Target, the gammaproteobacterial UPF0102 protein FHR99_001325: MRRKATAANRTQFGNFVEEQTCRWLTQQGVHILERNFRCRSGEIDIIGRHRGFLVFIEVRFRRSNRYGGAAASVDARKQLKLAKAAQFFLLRHRALQNAACRFDVIAVSGKNVQPGSDQLEFDWHRAAFSLDDISHAF

Starting minibinder: MDYEERLDEKFEKVEEAFKKGDKEELKKAIRDFLALVYEIYDSESDIDTSVLEVKADYVLDLLIKYFGFFNFKEFREFLRDLRE

Computed backbone of the complex, before any changes:
């Protein structure tokens, strides 16, 4: 096939970025609880514990840092999906219902990154958005 | 009565209360429904949860839309109170 990279190649790259992000988060003191949590209404890339918080983490990859500090931005529809998925997670995990919760974004960047490369840059935006700000206009 | 029948009964009461527009009845019905969801997840049952998850998604949307259980602290307090 002469076309663009196959779906398998894109999935392999996405898995690489997430795996590297999990390793980096572990080095930063995050205990990873779950990856790729899915329900009907949404999904969460990484769920972990950090400094007494239950943290729901969105991973965003960009090939370049050209767009400045907007990497952490998550639109309102995505925030709602994250909130619904987090609520389903809490329904399933009774032991975690008293934990303080936080939503974080990891902006991951790098040029010409290949599987096996360790030249990813991680920009961790703790408490990147509040569930209290999520709109009901959907 | 199996869990699916109980789930259907509780869900019908949520729908009834919503149609009536009675916010206190709706709050009670949602509480009863979510208490059953909790019981199902706490049982080590092999129940297929796909129907449960569809209905729970609808009920959670009603909580968010009508009662402002959008703050995770308040949502978790609501779930804890279901234990009584």
């Amino acid at each position: 096939m002469r076309r663009k990279a196959t779906a398998a190649n894109r999935t392999q790259f996405g898995n690489f970025v997430e795996e590297q992000t999990c390793r980096w988060l572990t080095q930063q003191g995050v205990h990873i609880l779950e990856r790729n949590f899915r329900c009907r209404s949404g999904e969460i890339d990484i769920i972990g514990r950090h400094r007494g918080f239950l943290v729901f983490i969105e991973v965003r990859f960009r090939r370049s840092n050209r767009y400045g500090g907007a990497a952490a931005s998550v639109d309102a529809r995505k925030q709602l999906k994250l909130a619904k998925a987090a609520q389903f997670f809490l329904l399933r995990h009774r032991a975690l219902q008293n934990a303080a919760c936080r939503f974080d974004v990891i902006a991951v960047s790098g040029k010409n990154v290949q599987p096996g490369s360790d030249q990813l840059e991680f920009d961790w935006h703790r408490a990147a958005f509040s569930l209290d700000d999520i709109s009901h206009a959907f | 009565m199996d869990y699916e029948e109980r789930l259907d009964e509780k869900f019908e009461k949520v729908e009834e209360a919503f149609k009536k527009g009675d916010k206190e009845e709706l709050k009670k019905a949602i509480r009863d429904f979510l208490a059953l969801v909790y019981e199902i997840y706490d049982s080590e049952s092999d129940i297929d949860t796909s129907v449960l998850e569809v209905k729970a998604d609808y009920v959670l949307d009603l909580l968010i839309k009508y009662f402002g259980f959008f703050n995770f602290k308040e949502f978790r307090e609501f779930l804890r109170d279901l234990r009584e």

All structures and binding effects described here were computed, and none has been tested experimentally.

## Mutant 1: R76M

R76M was predicted to be neutral, so the starting sequence remained the working design. In binder helix 4, Arg76 had hydrogen-bonded to the backbone of target Gln97 and Ala99. Methionine lost those bonds but stayed against target Leu90 and Gln97 and reached Cys101, perhaps compensating with nonpolar contact.

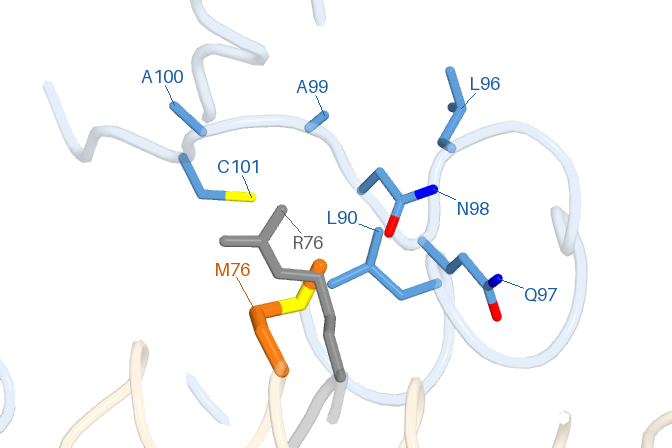
R76M, with the old side chain gray, the new one orange, and target residues including Leu90, Gln97 and Cys101 blue. In every panel, a dashed line is a polar contact in that particular model; only those that persist from model to model count as bonds in the text.

## Mutant 2: A56W/D61V

A56W/D61V was computed to be unfavorable and was dropped. In binder helix 3, Ala56 had rested against target Phe88, and Asp61 had formed a salt bridge with target Lys84. The mutant could not be placed reliably on the target. Crowding by tryptophan, loss of the charge pair, or both could have been responsible.

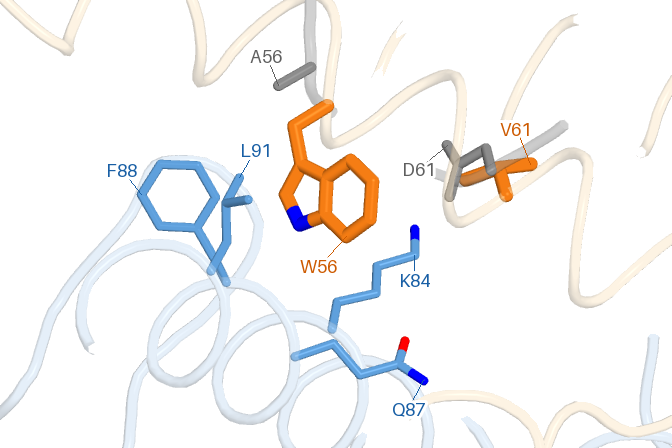
A56W/D61V with target Lys84 and Phe88.

## Mutant 3: I64S/R83E

I64S/R83E left predicted binding about the same and was not kept. Binder Ile64 had contacted target His136, with a backbone hydrogen bond, whereas serine only grazed it. Binder Glu83 replaced a like-charge encounter with target Arg94 by a salt bridge, so a loss and a gain may have cancelled.

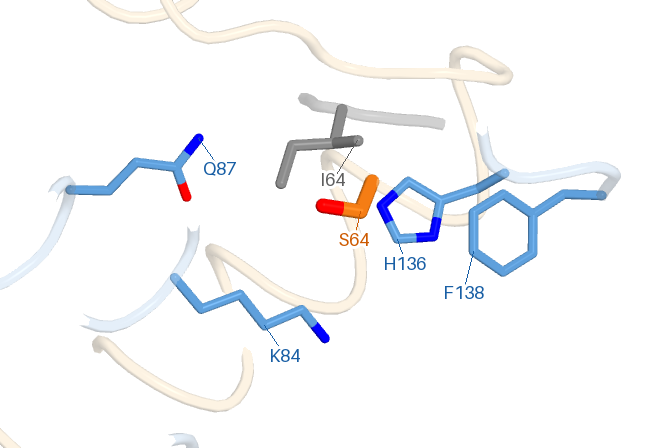
I64S with target His136 and Phe138.

## Mutant 4: N71L/F75I

By the model, N71L/F75I was about as likely to bind as the working design, which stayed unchanged. Leu71 in the binder loop gained hydrophobic contact with target Leu131, but Ile75 kept little of phenylalanine's contact with target Gln87. Binder Arg76 also lost its hold on target Leu90 and Ala99.

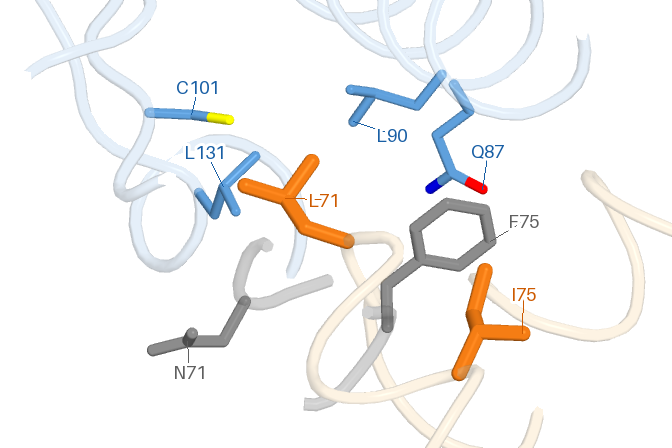
N71L/F75I with target Gln87 and Leu131, the old binder overlaid on the new pose.

## Mutant 5: D57E/F75L

D57E/F75L was computed to be neutral and was set aside. The longer binder Glu57 retained target Phe88, reached Cys39, and hydrogen-bonded to Arg40 and Ser41. Binder Leu75 still met target Gln87. The added bonds brought no evident benefit, possibly because polar groups must shed water to form them.

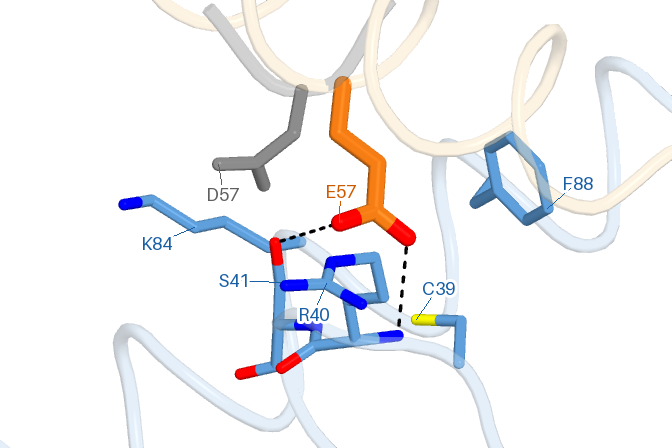
D57E with target Cys39, Arg40, Ser41 and Phe88.

## Mutant 6: I64M/F70L

The prediction for I64M/F70L was neutral, and neither substitution was retained. Binder Met64 exchanged target His136 for Leu80 and Lys84, while loop position 70 remained at the fringe of the interface. Binder Asp57 gained a salt bridge with target Arg40.

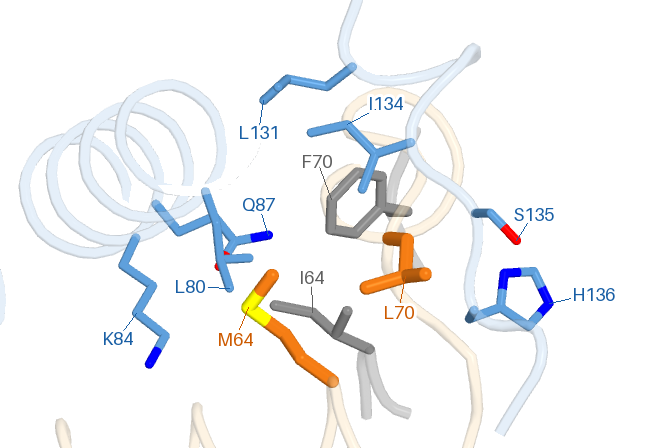
I64M/F70L with target Leu80, Lys84, Ile134 and His136.

## Mutant 7: D57L/R76Y

D57L/R76Y made no appreciable computed difference and was not adopted. Binder Leu57 spread across target Cys39, Arg40, Ser41 and Phe88. Binder Tyr76 preserved the hydrogen bond to the target backbone at Ala99 but not at Gln97. Binder Glu53 traded its salt bridge with target Arg92 for a bond to the Arg40 backbone, suggesting a roughly even exchange overall.

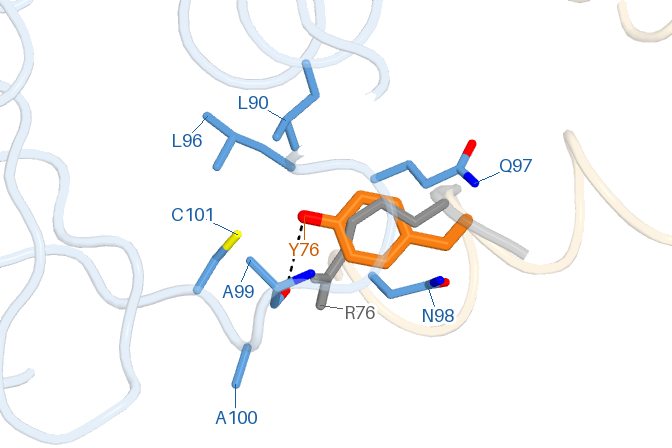
R76Y with target Leu90, Gln97, Asn98 and Ala99.

## Mutant 8: R76Y/R80Y

R76Y/R80Y was predicted to be neutral, leaving the working design in place. The binder shifted, with its Tyr76 contacting only target Gln97 and its Tyr80 losing arginine's hydrogen bond to target Asn98. New contacts from binder Tyr41 to target Leu91, and from binder Phe69 to target Gln87 and Leu131, may have made up the difference.

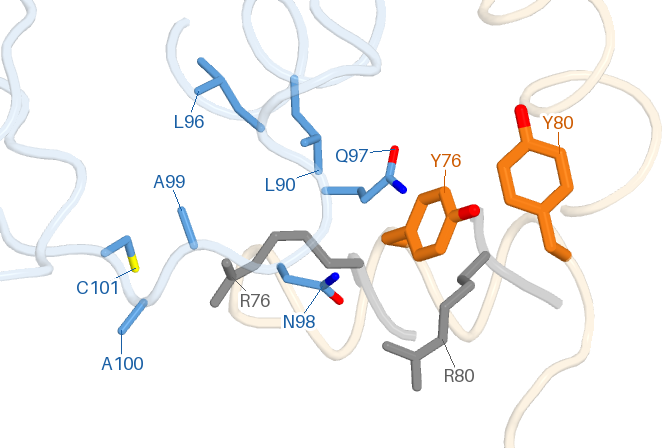
R76Y/R80Y with target Gln97 and Asn98.

## Mutant 9: L34F/Y38I

L34F/Y38I was computed to be favorable and became the working design. In binder helix 2, Leu34 had made no lasting target contact, but the larger phenylalanine reached Leu91. Binder Ile38 gave up tyrosine's hydrogen bond to target Gln97, stayed against Arg94 and also met Leu91. Covering this hydrophobic target side chain plausibly drove the gain, though neither substitution was tested alone.

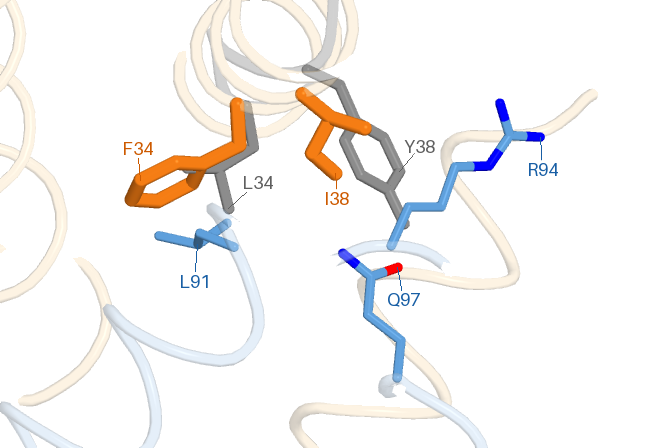
L34F/Y38I with target Leu91, Arg94 and Gln97.

## Mutant 10: D61Y/R80F

D61Y/R80F was predicted to be strongly deleterious and was discarded. No dependable binding arrangement emerged. Binder Arg80 had only brushed target Asn98, whereas binder Asp61 had paired with target Lys84. Replacing that acid with a bulky ring seemed the likelier cause, although the double substitution left this unproven.

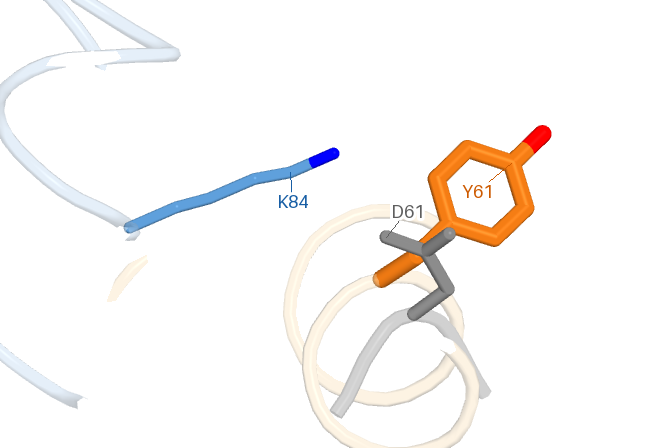
D61Y with target Lys84.

## Mutant 11: V54R/R83N

V54R/R83N was neutral in the model and was not carried forward. Binder Asn83 removed a positive charge beside target Arg94 and hydrogen-bonded to both Arg94 and Gln97. Binder Arg54, however, brought a positive charge against target Arg40, so one repulsion may have replaced another.

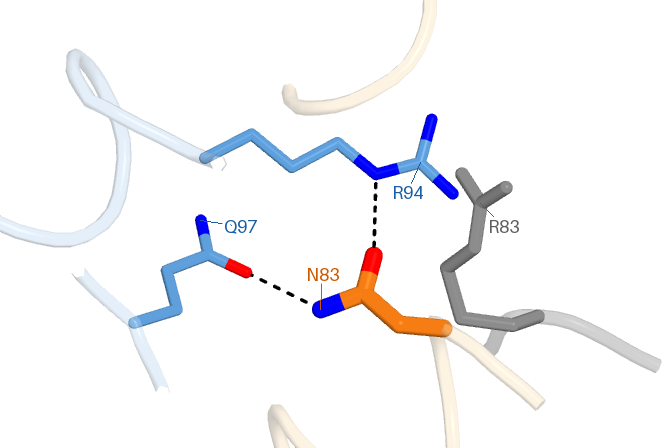
R83N with target Arg94 and Gln97.

## Mutant 12: L82I/R83N

With L82I/R83N, the binder was more likely to bind, by the model, and both substitutions entered the working design. Binder Asn83 again replaced the like-charge contact with hydrogen bonds to target Arg94 and Gln97. Binder position 82 had no persistent target contact before or after. Asparagine offered the visible explanation, but an indirect contribution from isoleucine could not be excluded.

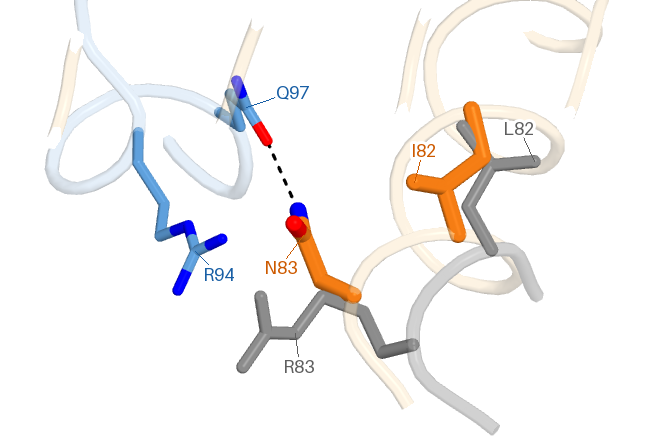
L82I/R83N with target Arg94 and Gln97.

## Mutant 13: K73M

K73M was predicted to be neutral, and lysine was retained. Both residues made a backbone hydrogen bond with target Asp132, an interaction that need not depend on the binder side chain. Binder Phe69 lost contact with target Ser135 at no apparent cost.

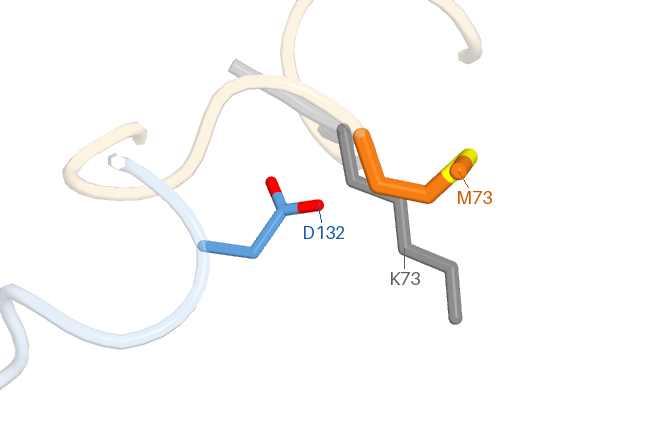
K73M with target Asp132.

## Mutant 14: F69G/F72W

F69G/F72W was predicted to be beneficial and joined the working design. Binder Trp72 occupied much the same site as phenylalanine, among target Ala86, Gln87, Leu90, Cys101 and Leu131. Binder Gly69 gave up contact with target Ser135, while its neighbor Phe70 settled against target Leu80, Ala83 and Gln87. Glycine may have freed the loop to reposition, or the larger ring may have filled its site better.

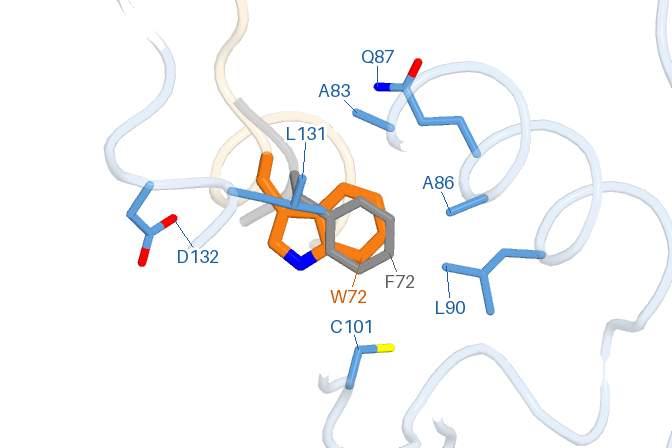
F72W with target Ala86, Gln87, Leu90, Cys101 and Leu131.

## Mutant 15: D61N/F75I

D61N/F75I was computed to be neutral and was not kept. Binder Asn61 held target Lys84 through a hydrogen bond, suggesting that a compact polar residue could stand in for the acid. Binder Ile75 retained target Gln87 but lost Leu90 and Leu91. Gains elsewhere, including binder Trp72 meeting target Ala83, may have offset this.

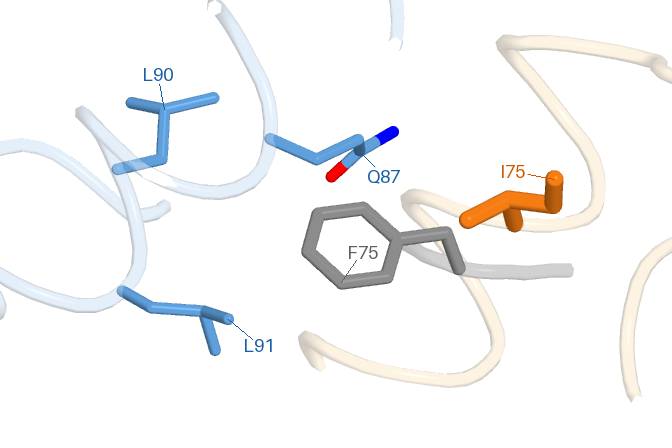
F75I with target Gln87, Leu90 and Leu91.

## Mutant 16: F34E/G68P

F34E/G68P was far less likely to bind, by the model, and was rejected. Binder Glu34 scarcely reached target Leu91, a poor partner for a charged group. Binder Pro68 only skimmed target Ser135, and binder Phe70 came away from target Leu80, Ala83 and Gln87, perhaps because proline constrained the loop. Either loss of nonpolar contact could have mattered.

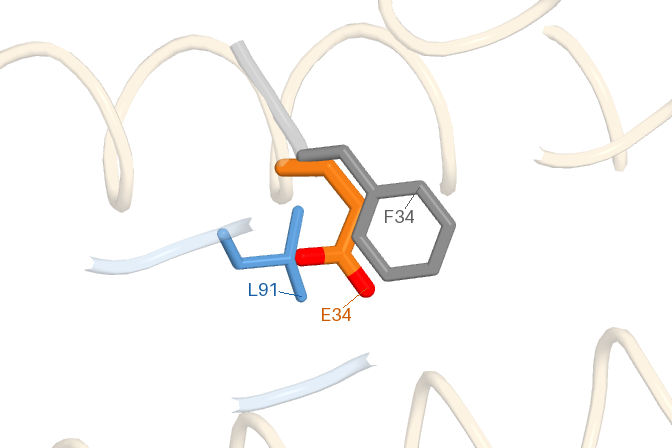
F34E with target Leu91.

## Mutant 17: A56I

A56I was computed to be favorable and was added to the working design. Like alanine, isoleucine lay against target Phe88, probably covering the ring more fully. Binder Tyr41 also gained target Leu91, and binder Glu53 reached target Cys39 and hydrogen-bonded to the Arg40 backbone. As the only substitution, A56I could be credited with the predicted gain.

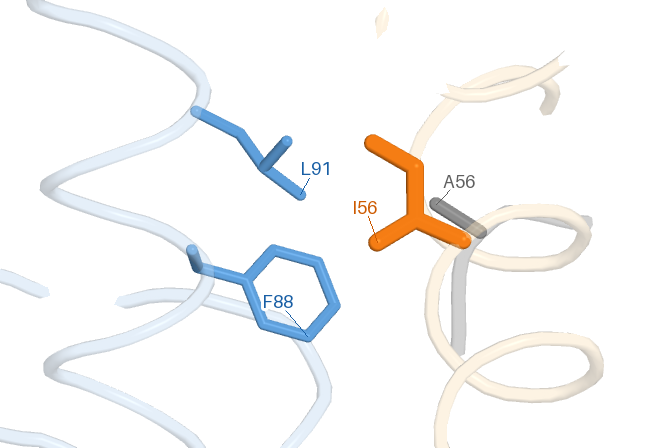
A56I with target Phe88 and Leu91.

## Mutant 18: V54R/R80A

V54R/R80A had a neutral predicted effect and was left out. Binder Arg54 contacted target Arg40 as valine had, but brought like charges together. Binder Arg80 had no stable target contact by this stage, so shortening it to alanine probably sacrificed little.

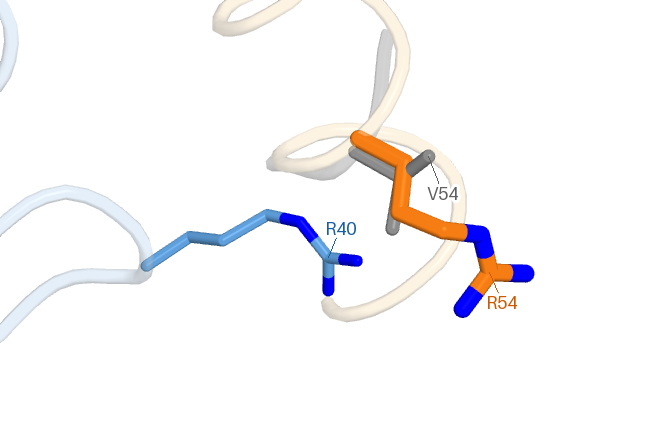
V54R with target Arg40.

## Mutant 19: Y3L/V54R

Y3L/V54R was computed to be neutral, and the working design stood. Position 3 in binder helix 1 made no sustained target contact with either side chain. Binder Arg54 again lay against target Arg40, suggesting that any repulsion was modest or balanced by contact between the side chains.

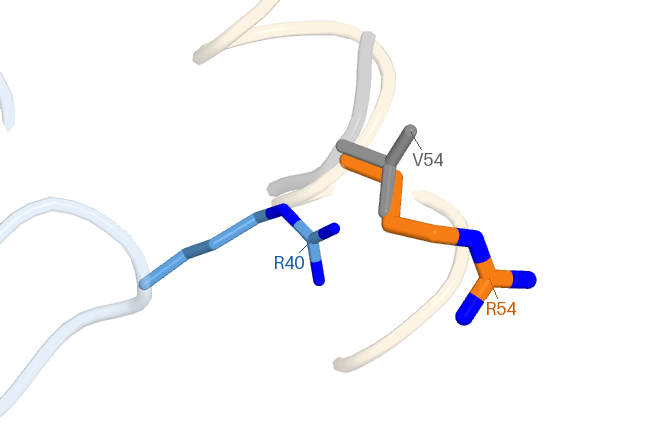
V54R with target Arg40.

## Final design

The best design combined L34F/Y38I/A56I/F69G/F72W/L82I/R83N. By the model, it was far more likely to bind than the starting design, and its interface was predicted with confidence.

Final sequence: MDYEERLDEKFEKVEEAFKKGDKEELKKAIRDFFALVIEIYDSESDIDTSVLEVKIDYVLDLLIKYFGGFNWKEFREFLRDINE

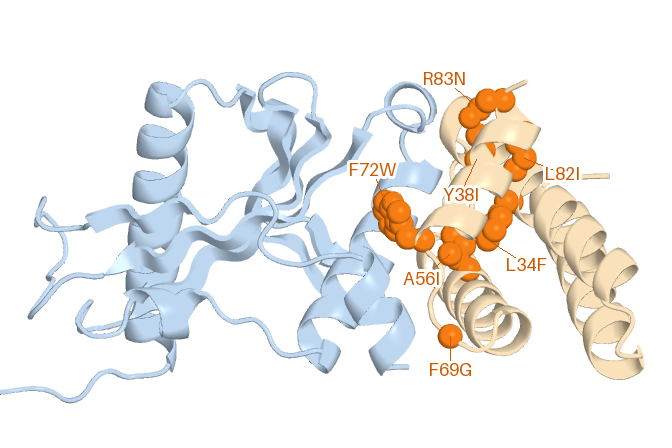
The final complex, with the target pale blue, the binder pale orange, and side chains differing from the start as orange spheres.

## What the target wants

The predictions favored hydrophobic coverage of the target helix bearing Phe88, Leu90 and Leu91. Aromatic Phe34 and branched Ile38 on the binder covered target Leu91, while the binder's aliphatic Ile56 and Leu60 met target Phe88. Binder Trp72 and Phe75 placed rings against target Leu90, and binder Phe70, next to a flexible glycine, reached target Leu80 and Ala83. Among the retained substitutions, only A56I was tested alone.

Around this core, the predictions favored acidic or small polar partners for the target's basic residues: binder Asp61 for Lys84, with asparagine apparently tolerated, binder Asp57 for Arg40, and binder Asp42 and Asn83 for Arg94. Extra polar bonds did not guarantee a predicted gain, and binder positions 54, 57, 64 and 76 accepted varied chemistry.

The changes to avoid, each seen only in a double mutant, were valine or tyrosine at binder position 61, tryptophan at 56, glutamate at 34 and proline at 68. Phenylalanine at 80 also appeared in a strongly unfavorable prediction, although that position otherwise tolerated change.